# Engineering an antibody Fv against a helix-turn-helix protein

The target is a helix-turn-helix domain-containing protein from Pseudomonadota.

Target sequence (residues cited without a prefix): MSNYQDRLQAEIERVGVTHLSRKLGIARNTLYNWSEKANVPLDKLMAMGEHGLDVTYVITGNHTLPAQYSEQDIAIADSIKKLDPIIRNFIMKGLEL

Starting Fv (heavy chain H: and light chain L:, each numbered sequentially): VH: QVQLQESGPGLVKPSETLSLTCTVSGFSVSKFATHWVRQAPGKGLEWLGVIYRDGRTHYNTPFTSRLTISVDTSKNQFSLKLSSVTAADTAVYYCARETRGPLDHWGQGTLVTVSS VL: EIVLTQSPDFQSVTPKEKVTITCRASQSVDTDLHWYQQKPDQSPKLLIKHTTELASGIPSRFSGSGSGTDFTLTINSLEAEDAATYYCQQHDDFSSTFGQGTKLEIK

Predicted structure:
């Protein structure tokens, strides 16, 4: 189980520290310091949400899913995540993802 | 004390899969991104890919069809598999930890030779 | 893809001289440019991070400068142990590239 700080760090990393830094006009080191201290200002967290960060996941631990995905779609995705990484990679490449 | 150590077979036959493990200590694989980098004899450093703390990977373009990087959090280990190897894949392979961008800790490297 | 081109590829230098190595990026990397030193039969070692910041334990004779596309590593008063190959590296959010390397030898 991840905590808030871990989820914030992971999302900043996934979205891209350089990308967020350029979009927000904020130094990379400031972003790193915020994530390490878990003290990002709320308005900055919301601004990161506008540039790709999943704020719901950071706050709650649950990813935002578009409403058009069915329970079967989610179950298929979860099953793929549990596969051996080599097998998963082949499947993802076969699907051009 | 942060340490990374590569291990695996030193000799791999052409067309087979090269398989390496990076065993780390002094940090959790769930807290840092880790990279794989290789260096052919007498040549420069070539970035292979990265695995982020959440398990997501990105690979250098020439390797996207052949490379798999994975993590085993229970063993505090990373792994690399490179399929369909040729003599051009002969190199020293390094794992390295990223801290805020740069790769600040490197393993000692392991030579893998691809030969008939 | 961002290509890093180092200059020179090779340099033979006299101890105590000032050495300058350049790294040119094919597009701006802001200050996200790092330098590594690799001695024969050793792993690379982080030398300078974020263009100008000395890594822990690195002597002050090493310095870095630049921004955007043009970067410089300077060794003020070269020492014998500085004979090595030097690499620049850029770290994009999802990828990285290294320069081709600059080999320094002592005359």
């Amino acid at each position: 189980m991840s905590n808030y700080q871990d989820r914030l760090q992971a999302e900043i990393e996934r979205v891209g520290v350089t990308h967020l830094s350029r979009k927000l006009g904020i130094a990379r080191n400031t972003l790193y310091n915020w994530s390490e201290k878990a003290n990002v200002p709320l308005d900055k967290l919301m601004a990161m949400g506008e540039h790709g960060l999943d704020v719901t996941y950071v706050i709650t631990g649950n990813h935002t899913l578009p409403a058009q995905y069915s329970e079967q779609d989610i179950a298929i995705a979860d099953s793929i995540k549990k596969l051996d990484p080599i097998i998963r990679n082949f499947i993802m490449k076969g699907l051009e993802l | 004390q942060v340490q990374l150590q590569e291990s695996g077979p030193g000799l791999v036959k052409p067309s087979e899969t090269l398989s390496l493990t990076c065993t780390v200590s002094g940090f959790s694989v769930s807290k840092f991104a880790t990279h794989w980098v290789r260096q052919a004899p007498g040549k420069g450093l070539e970035w292979l890919g990265v695995i982020y703390r959440d398990g997501r990977t990105h690979y250098n373009t020439p390797f996207t069809s052949r490379l798999t990087i994975s993590v085993d959090t229970s063993k505090n280990q990373f792994s690399l598999k490179l399929s369909s190897v040729t003599a051009a894949d002969t190199a020293v392979y390094y794992c390295a930890r990223e801290t805020r961008g740069p790769l600040d800790h490197w393993g000692q490297g392991t030579l893998v030779t691809v030969s008939s | 893809e961002i290509v890093l081109t180092q200059s020179p590829d090779f340099q033979s230098v006299t101890p105590k001289e000032k050495v300058t190595i350049t790294c040119r990026a094919s597009q701006s990397v802001d200050t996200d440019l790092h330098w590594y030193q690799q001695k024969p039969d050793q792993s690379p070692k982080l030398l300078i991070k974020h263009t100008t910041e000395l890594a822990s334990g690195i002597p002050s004779r090493f310095s870095g400068s630049g921004s955007g596309t043009d970067f410089t590593l300077t060794i003020n008063s070269l020492e014998a142990e500085d004979a090595a190959t030097y690499y620049c590296q850029q770290h994009d959010d999802f990828s990285s590239t290294f320069g081709q390397g600059t080999k320094l030898e002592i005359k």

All structures and outcomes here are computed predictions, untested by experiment.

## The heavy-chain CDR2 loop

The first variant carries H:Tyr52→Leu, replacing a ring that rests against the target's Glu13. The result is a large predicted gain, and this design becomes the incumbent, the best so far and the base for further swaps. Leucine keeps the Glu13 contact, while H:Arg53 adds packing and a backbone hydrogen bond there. L:Phe94 reaches Gly16, and L:Asp32 loses its packing against Arg28. The smaller side chain may let its neighbours settle more closely around Glu13.

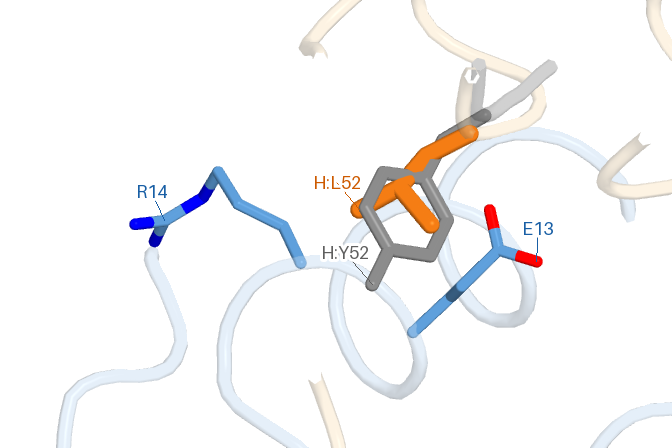
H:Tyr52→Leu beside Glu13 and Arg14, with the old side chain gray, the new one orange and target residues blue. Dashes in these pictures mark polar contacts in a single prediction; the description keeps to bonds found in a majority of the models.

Next comes H:Leu52→Val/H:Arg53→His/H:Arg56→Glu/L:Asp30→Arg. In the incumbent, H:Leu52 touches Glu13, H:Arg53 spans Gln9, Ala10 and Glu13, H:Arg56 lies against the like-charged Arg14, and L:Asp30 forms a salt bridge with Arg22. The variant scores far below the incumbent. It cannot be placed reliably on the target, so no new contacts can be read, though removing two salt-bridge partners is a plausible cause.

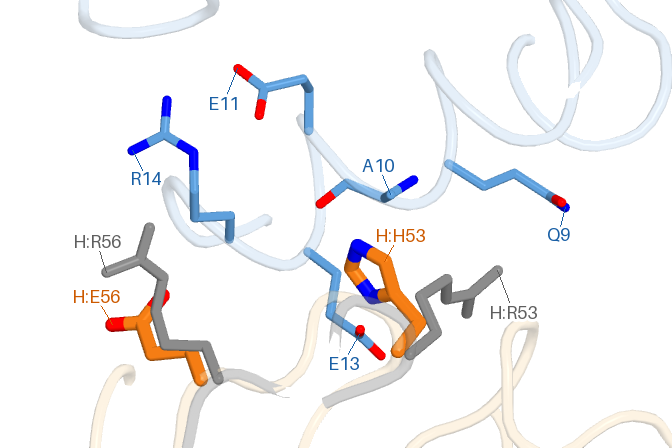
H:Arg53→His/H:Arg56→Glu overlaid on the earlier pose, near Gln9, Ala10, Glu13 and Arg14.

H:Arg53→His is then tried alone. Besides its packing, the arginine provides a hydrogen bond to Gln9 and both a salt bridge and a backbone hydrogen bond to Glu13. The swap is predicted to impair binding severely. Histidine touches the same residues and hydrogen-bonds to Glu13, but the salt bridge disappears and the binder shifts. A shorter, mostly neutral ring probably cannot supply the reach and charge this site favors.

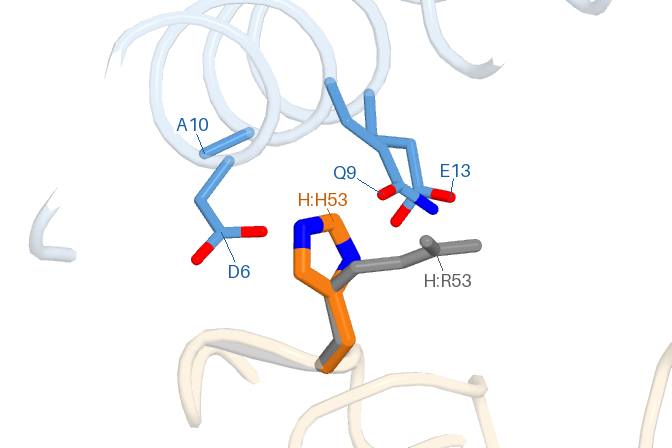
H:Arg53→His near Asp6, Gln9, Ala10 and Glu13, with the old binder overlaid on the new pose.

## Heavy-chain CDR3 and light-chain CDR1

H:Thr99→Tyr alters a CDR3 residue that has no consistent contact with the target. This variant outperforms the incumbent in silico and replaces it. Tyrosine lies against Glu36 and hydrogen-bonds to it, apparently carrying a hydroxyl across a gap that threonine is too short to span.

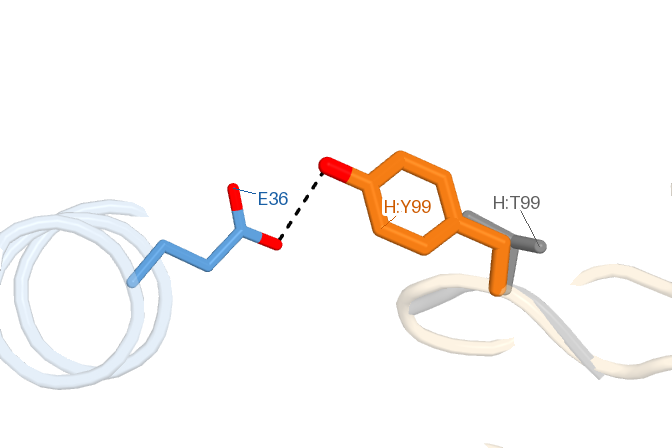
H:Thr99→Tyr with the target's Glu36.

In the light chain, L:Thr31→Asp replaces a residue that only grazes Arg28. Predicted binding is essentially unchanged, and the swap is not kept. Aspartate does form a salt bridge with Arg28, but such a pair may gain little more than it costs to strip water from the charges.

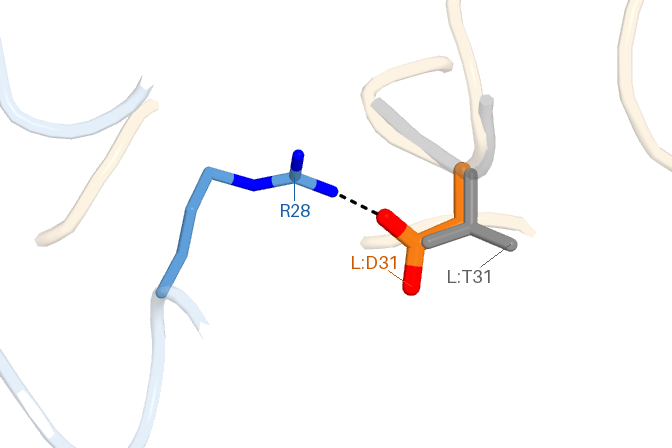
L:Thr31→Asp with the target's Arg28.

H:Arg100→Leu exchanges a side chain that hydrogen-bonds to Asn29 and Asn33, leans on Tyr32 and pairs with Glu36. A large predicted loss follows. Leucine touches Tyr32 and Glu36 but makes none of the polar links. The binder shifts, and H:Tyr99 leaves Glu36 for Gln9. New light-chain hydrogen bonds to Arg28 and Tyr32 do not compensate, suggesting that arginine anchors the loop on this polar helix.

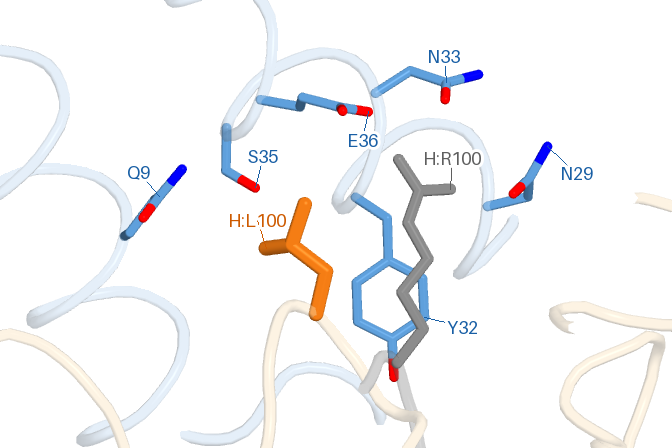
H:Arg100→Leu among Asn29, Tyr32, Asn33 and Glu36.

With L:Asp32→Leu, a salt-bridge partner of Arg28 becomes nonpolar. The variant scores about level with the incumbent, which stays. Leucine rests against Arg28, so contact with the arginine's hydrocarbon stem may substitute for the charge pair.

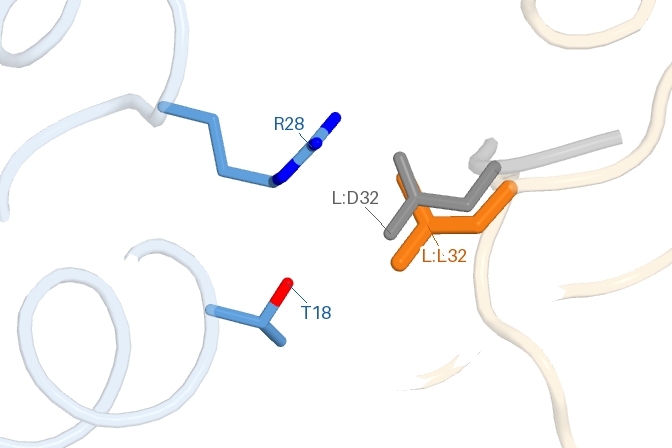
L:Asp32→Leu beside Thr18 and Arg28.

L:Asp30→Glu lengthens an acid that, in the current incumbent, just brushes Arg28. There is no appreciable predicted change, and aspartate remains. Glutamate forms salt bridges with both Arg22 and Arg28, so the contacts alone do not explain the flat result.

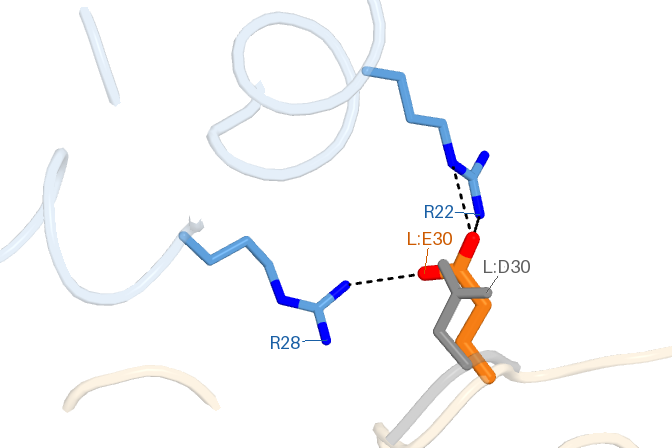
L:Asp30→Glu with Arg22 and Arg28.

The next variant combines H:Ala33→Ser/L:Asp30→Leu/L:Thr31→Tyr/L:Asp32→Ser. Beforehand, H:Ala33 skims Glu13, L:Asp30 and L:Thr31 skim Arg28, and L:Asp32 pairs with that arginine. The combination underperforms by a wide margin in silico. H:Ser33 hydrogen-bonds to Glu13 and L:Ser32 to Arg28, while L:Leu30 meets Arg22 and L:Tyr31 finds no lasting partner. Stripping both acids from a loop that faces two arginines may cost more than removing one, though no swap can be blamed individually.

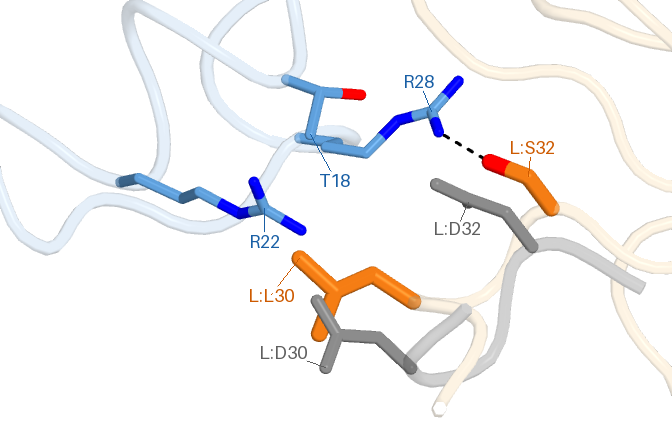
L:Asp30→Leu/L:Asp32→Ser near Thr18, Arg22 and Arg28.

## Light-chain CDR3 and the surrounding loops

H:Ser30→Asn/L:Asp30→Glu/L:Thr31→Asp/L:Phe94→His changes three loops at once. H:Ser30 has no stable contact, L:Asp30 and L:Thr31 lie at the fringe of Arg28, and L:Phe94 sits against Arg14 and Gly16. The set is predicted to improve binding, and all four swaps pass into the new incumbent.

L:His94 hydrogen-bonds to the backbone of Glu13 and Arg14, L:Glu30 pairs with Arg22 and Arg28, and L:Asp31 pairs with Arg28. H:Asn30 still has no steady partner. Histidine is an attractive explanation, since backbone carbonyls near a helix end welcome a donor and each acidic swap makes little difference alone. It is never tested separately, however, and the swaps may act together.

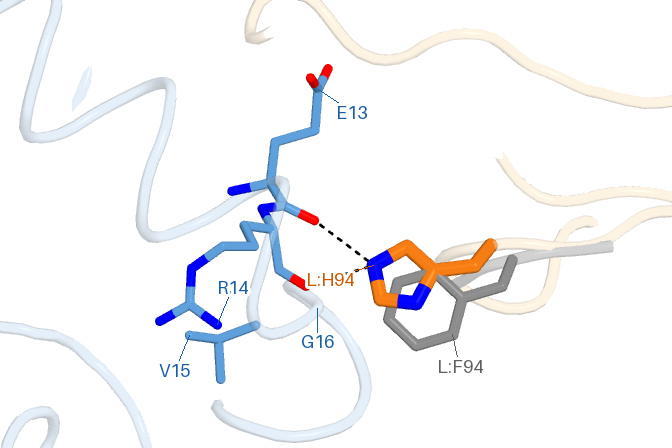
L:Phe94→His beside Glu13, Arg14, Val15 and Gly16.

In H:Ala33→Met/H:Leu52→Phe/L:Glu30→Asp/L:Asp32→Gln, both heavy-chain residues start out touching Glu13, the alanine only lightly. L:Glu30 bridges Arg22 and Arg28, and L:Asp32 now simply rests against Arg28. The predicted loss is large. Methionine and phenylalanine both press against Glu13, and glutamine keeps the Arg28 contact, but L:Asp30 pairs only with Arg22. H:Arg53 and L:His94 lose their backbone-mediated hydrogen bonds with Glu13, which suggests crowding there as one cause.

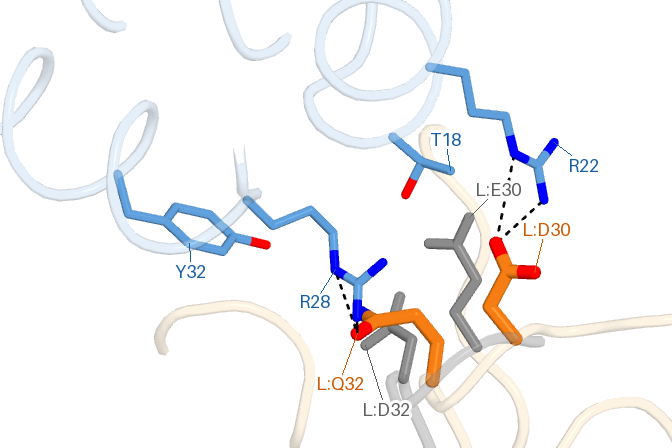
L:Glu30→Asp/L:Asp32→Gln among Thr18, Arg22, Arg28 and Tyr32.

L:Asp32→Leu returns, this time replacing an aspartate that touches Arg28 without a salt bridge. The variant performs much like the incumbent in silico and is not adopted. Leucine contacts Thr18 as well as Arg28, and the position appears not to need a charge while a neighbouring acid remains.

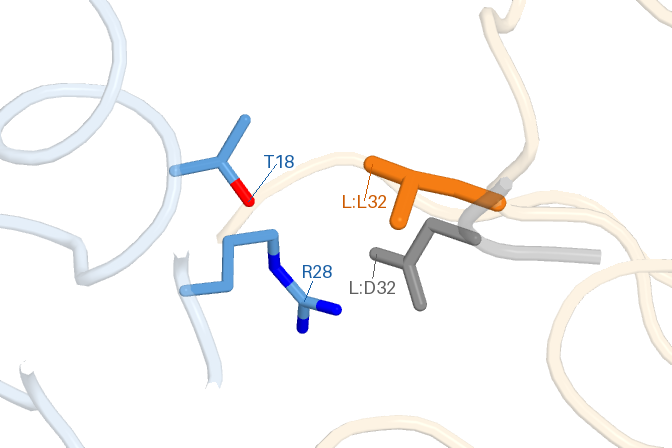
L:Asp32→Leu with Thr18 and Arg28.

Another variant makes H:Ala33→Arg/H:Arg100→Tyr/L:Asp93→Phe/L:His94→Met. H:Ala33 grazes Glu13, H:Arg100 engages Asn29, Tyr32, Asn33 and Glu36, and L:His94 bonds to the backbone of Glu13 and Arg14. L:Asp93 nestles against Gly16 through Thr18, hydrogen-bonding to the backbone of Val17, Thr18 and His19 and to the Thr18 side chain. This design scores far below the incumbent. No dependable binding arrangement emerges, plausibly because both CDR3 loops lose their polar networks together.

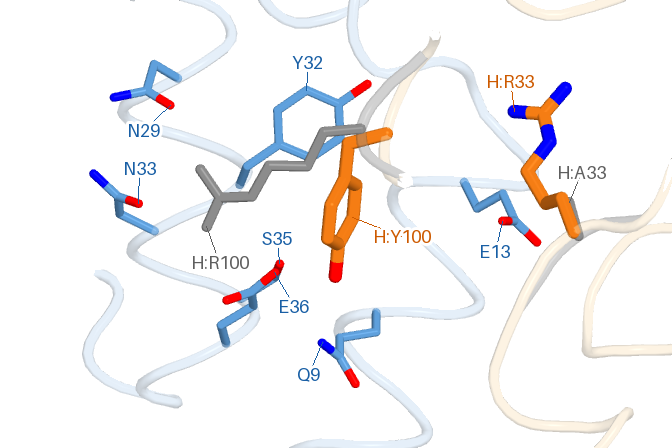
H:Ala33→Arg/H:Arg100→Tyr overlaid on the earlier pose, near Glu13, Asn29, Tyr32, Asn33 and Glu36.

H:Arg53→Lys changes the residue that lies along Gln9, Ala10 and Glu13 and pairs with the last of these. The swap is predicted to impair binding. Lysine preserves the salt bridge and backbone hydrogen bond with Glu13 but loses Gln9, and L:Asp32 no longer rests against Arg28. Charge seems to be only part of the requirement, with arginine's broad guanidinium group adding useful surface.

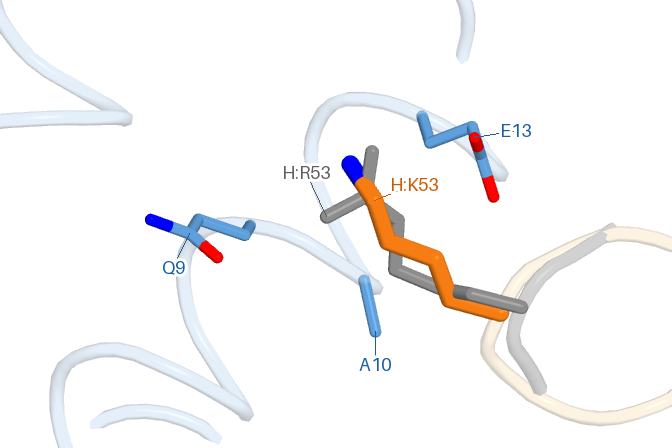
H:Arg53→Lys beside Gln9, Ala10 and Glu13.

H:Asp54→Tyr/L:Ser28→Arg/L:Glu30→Phe/L:Asp93→Asn involves two marginal contacts, H:Asp54 with Arg14 and L:Ser28 with Arg22. It also involves the L:Glu30 salt bridges and the L:Asp93 hydrogen bonds from Val17 to His19. The variant underperforms heavily in silico. Tyrosine meets Ala10 and phenylalanine meets Arg22, while L:Arg28 stays peripheral and L:Asn93 merely brushes Val15, Gly16 and His19. Backbone NH groups at the start of a helix suit a carboxylate, so even a similarly shaped amide may serve poorly. The lost salt bridges could also contribute.

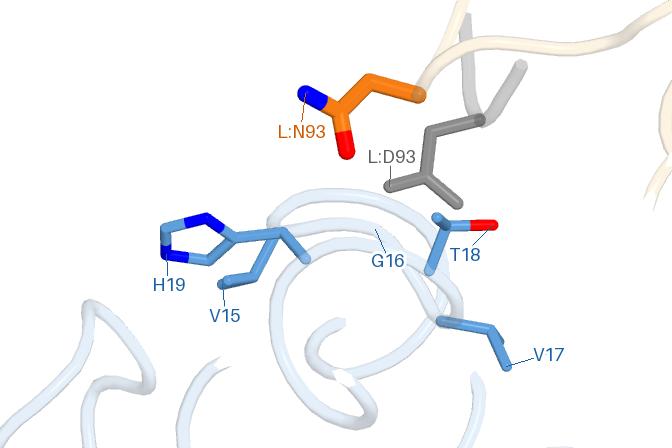
L:Asp93→Asn beside the target segment from Val15 to His19.

## The whole interface

The best design overall carries H:Ser30→Asn/H:Tyr52→Leu/H:Thr99→Tyr/L:Asp30→Glu/L:Thr31→Asp/L:Phe94→His. It scores far above the starting Fv, and its interface is predicted with confidence.

Final Fv: VH: QVQLQESGPGLVKPSETLSLTCTVSGFSVNKFATHWVRQAPGKGLEWLGVILRDGRTHYNTPFTSRLTISVDTSKNQFSLKLSSVTAADTAVYYCAREYRGPLDHWGQGTLVTVSS VL: EIVLTQSPDFQSVTPKEKVTITCRASQSVEDDLHWYQQKPDQSPKLLIKHTTELASGIPSRFSGSGSGTDFTLTINSLEAEDAATYYCQQHDDHSSTFGQGTKLEIK

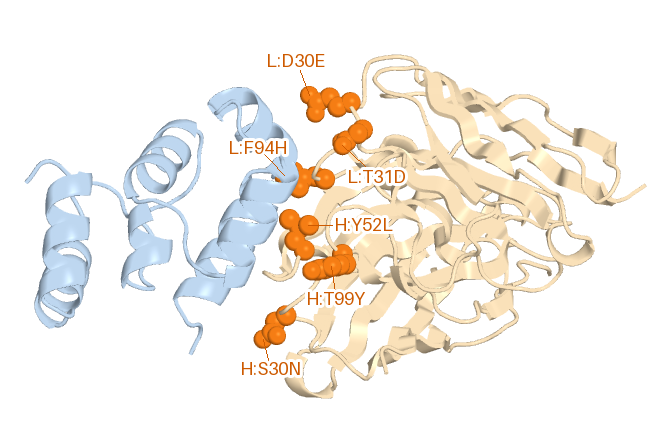
The final complex, with the target pale blue, the binder pale orange and side chains that differ from the start as orange spheres.

The predictions favor a binder built around two arginines, H:Arg53 against Gln9, Ala10 and Glu13, and H:Arg100 against Asn29, Tyr32, Asn33 and Glu36. Beside them, single swaps support the compact H:Leu52 over tyrosine, and H:Tyr99, which is long enough to hydrogen-bond to Glu36.

Support for the light-chain preferences comes from combined swaps and is less certain. The models favor L:Asp93 at the backbone of Val17 to His19, a hydrogen-bond donor such as L:His94 at the backbone of Glu13 and Arg14, and some negative charge in CDR1 facing Arg22 and Arg28. One extra acid there changes little, and L:Asp32 can give way to leucine.

The predictions argue against replacing either anchoring arginine, even with lysine in the case of H:Arg53. More tentatively, they also disfavor crowding Glu13 with bulky side chains, removing all the acids from light-chain CDR1, and giving up the carboxylate of L:Asp93.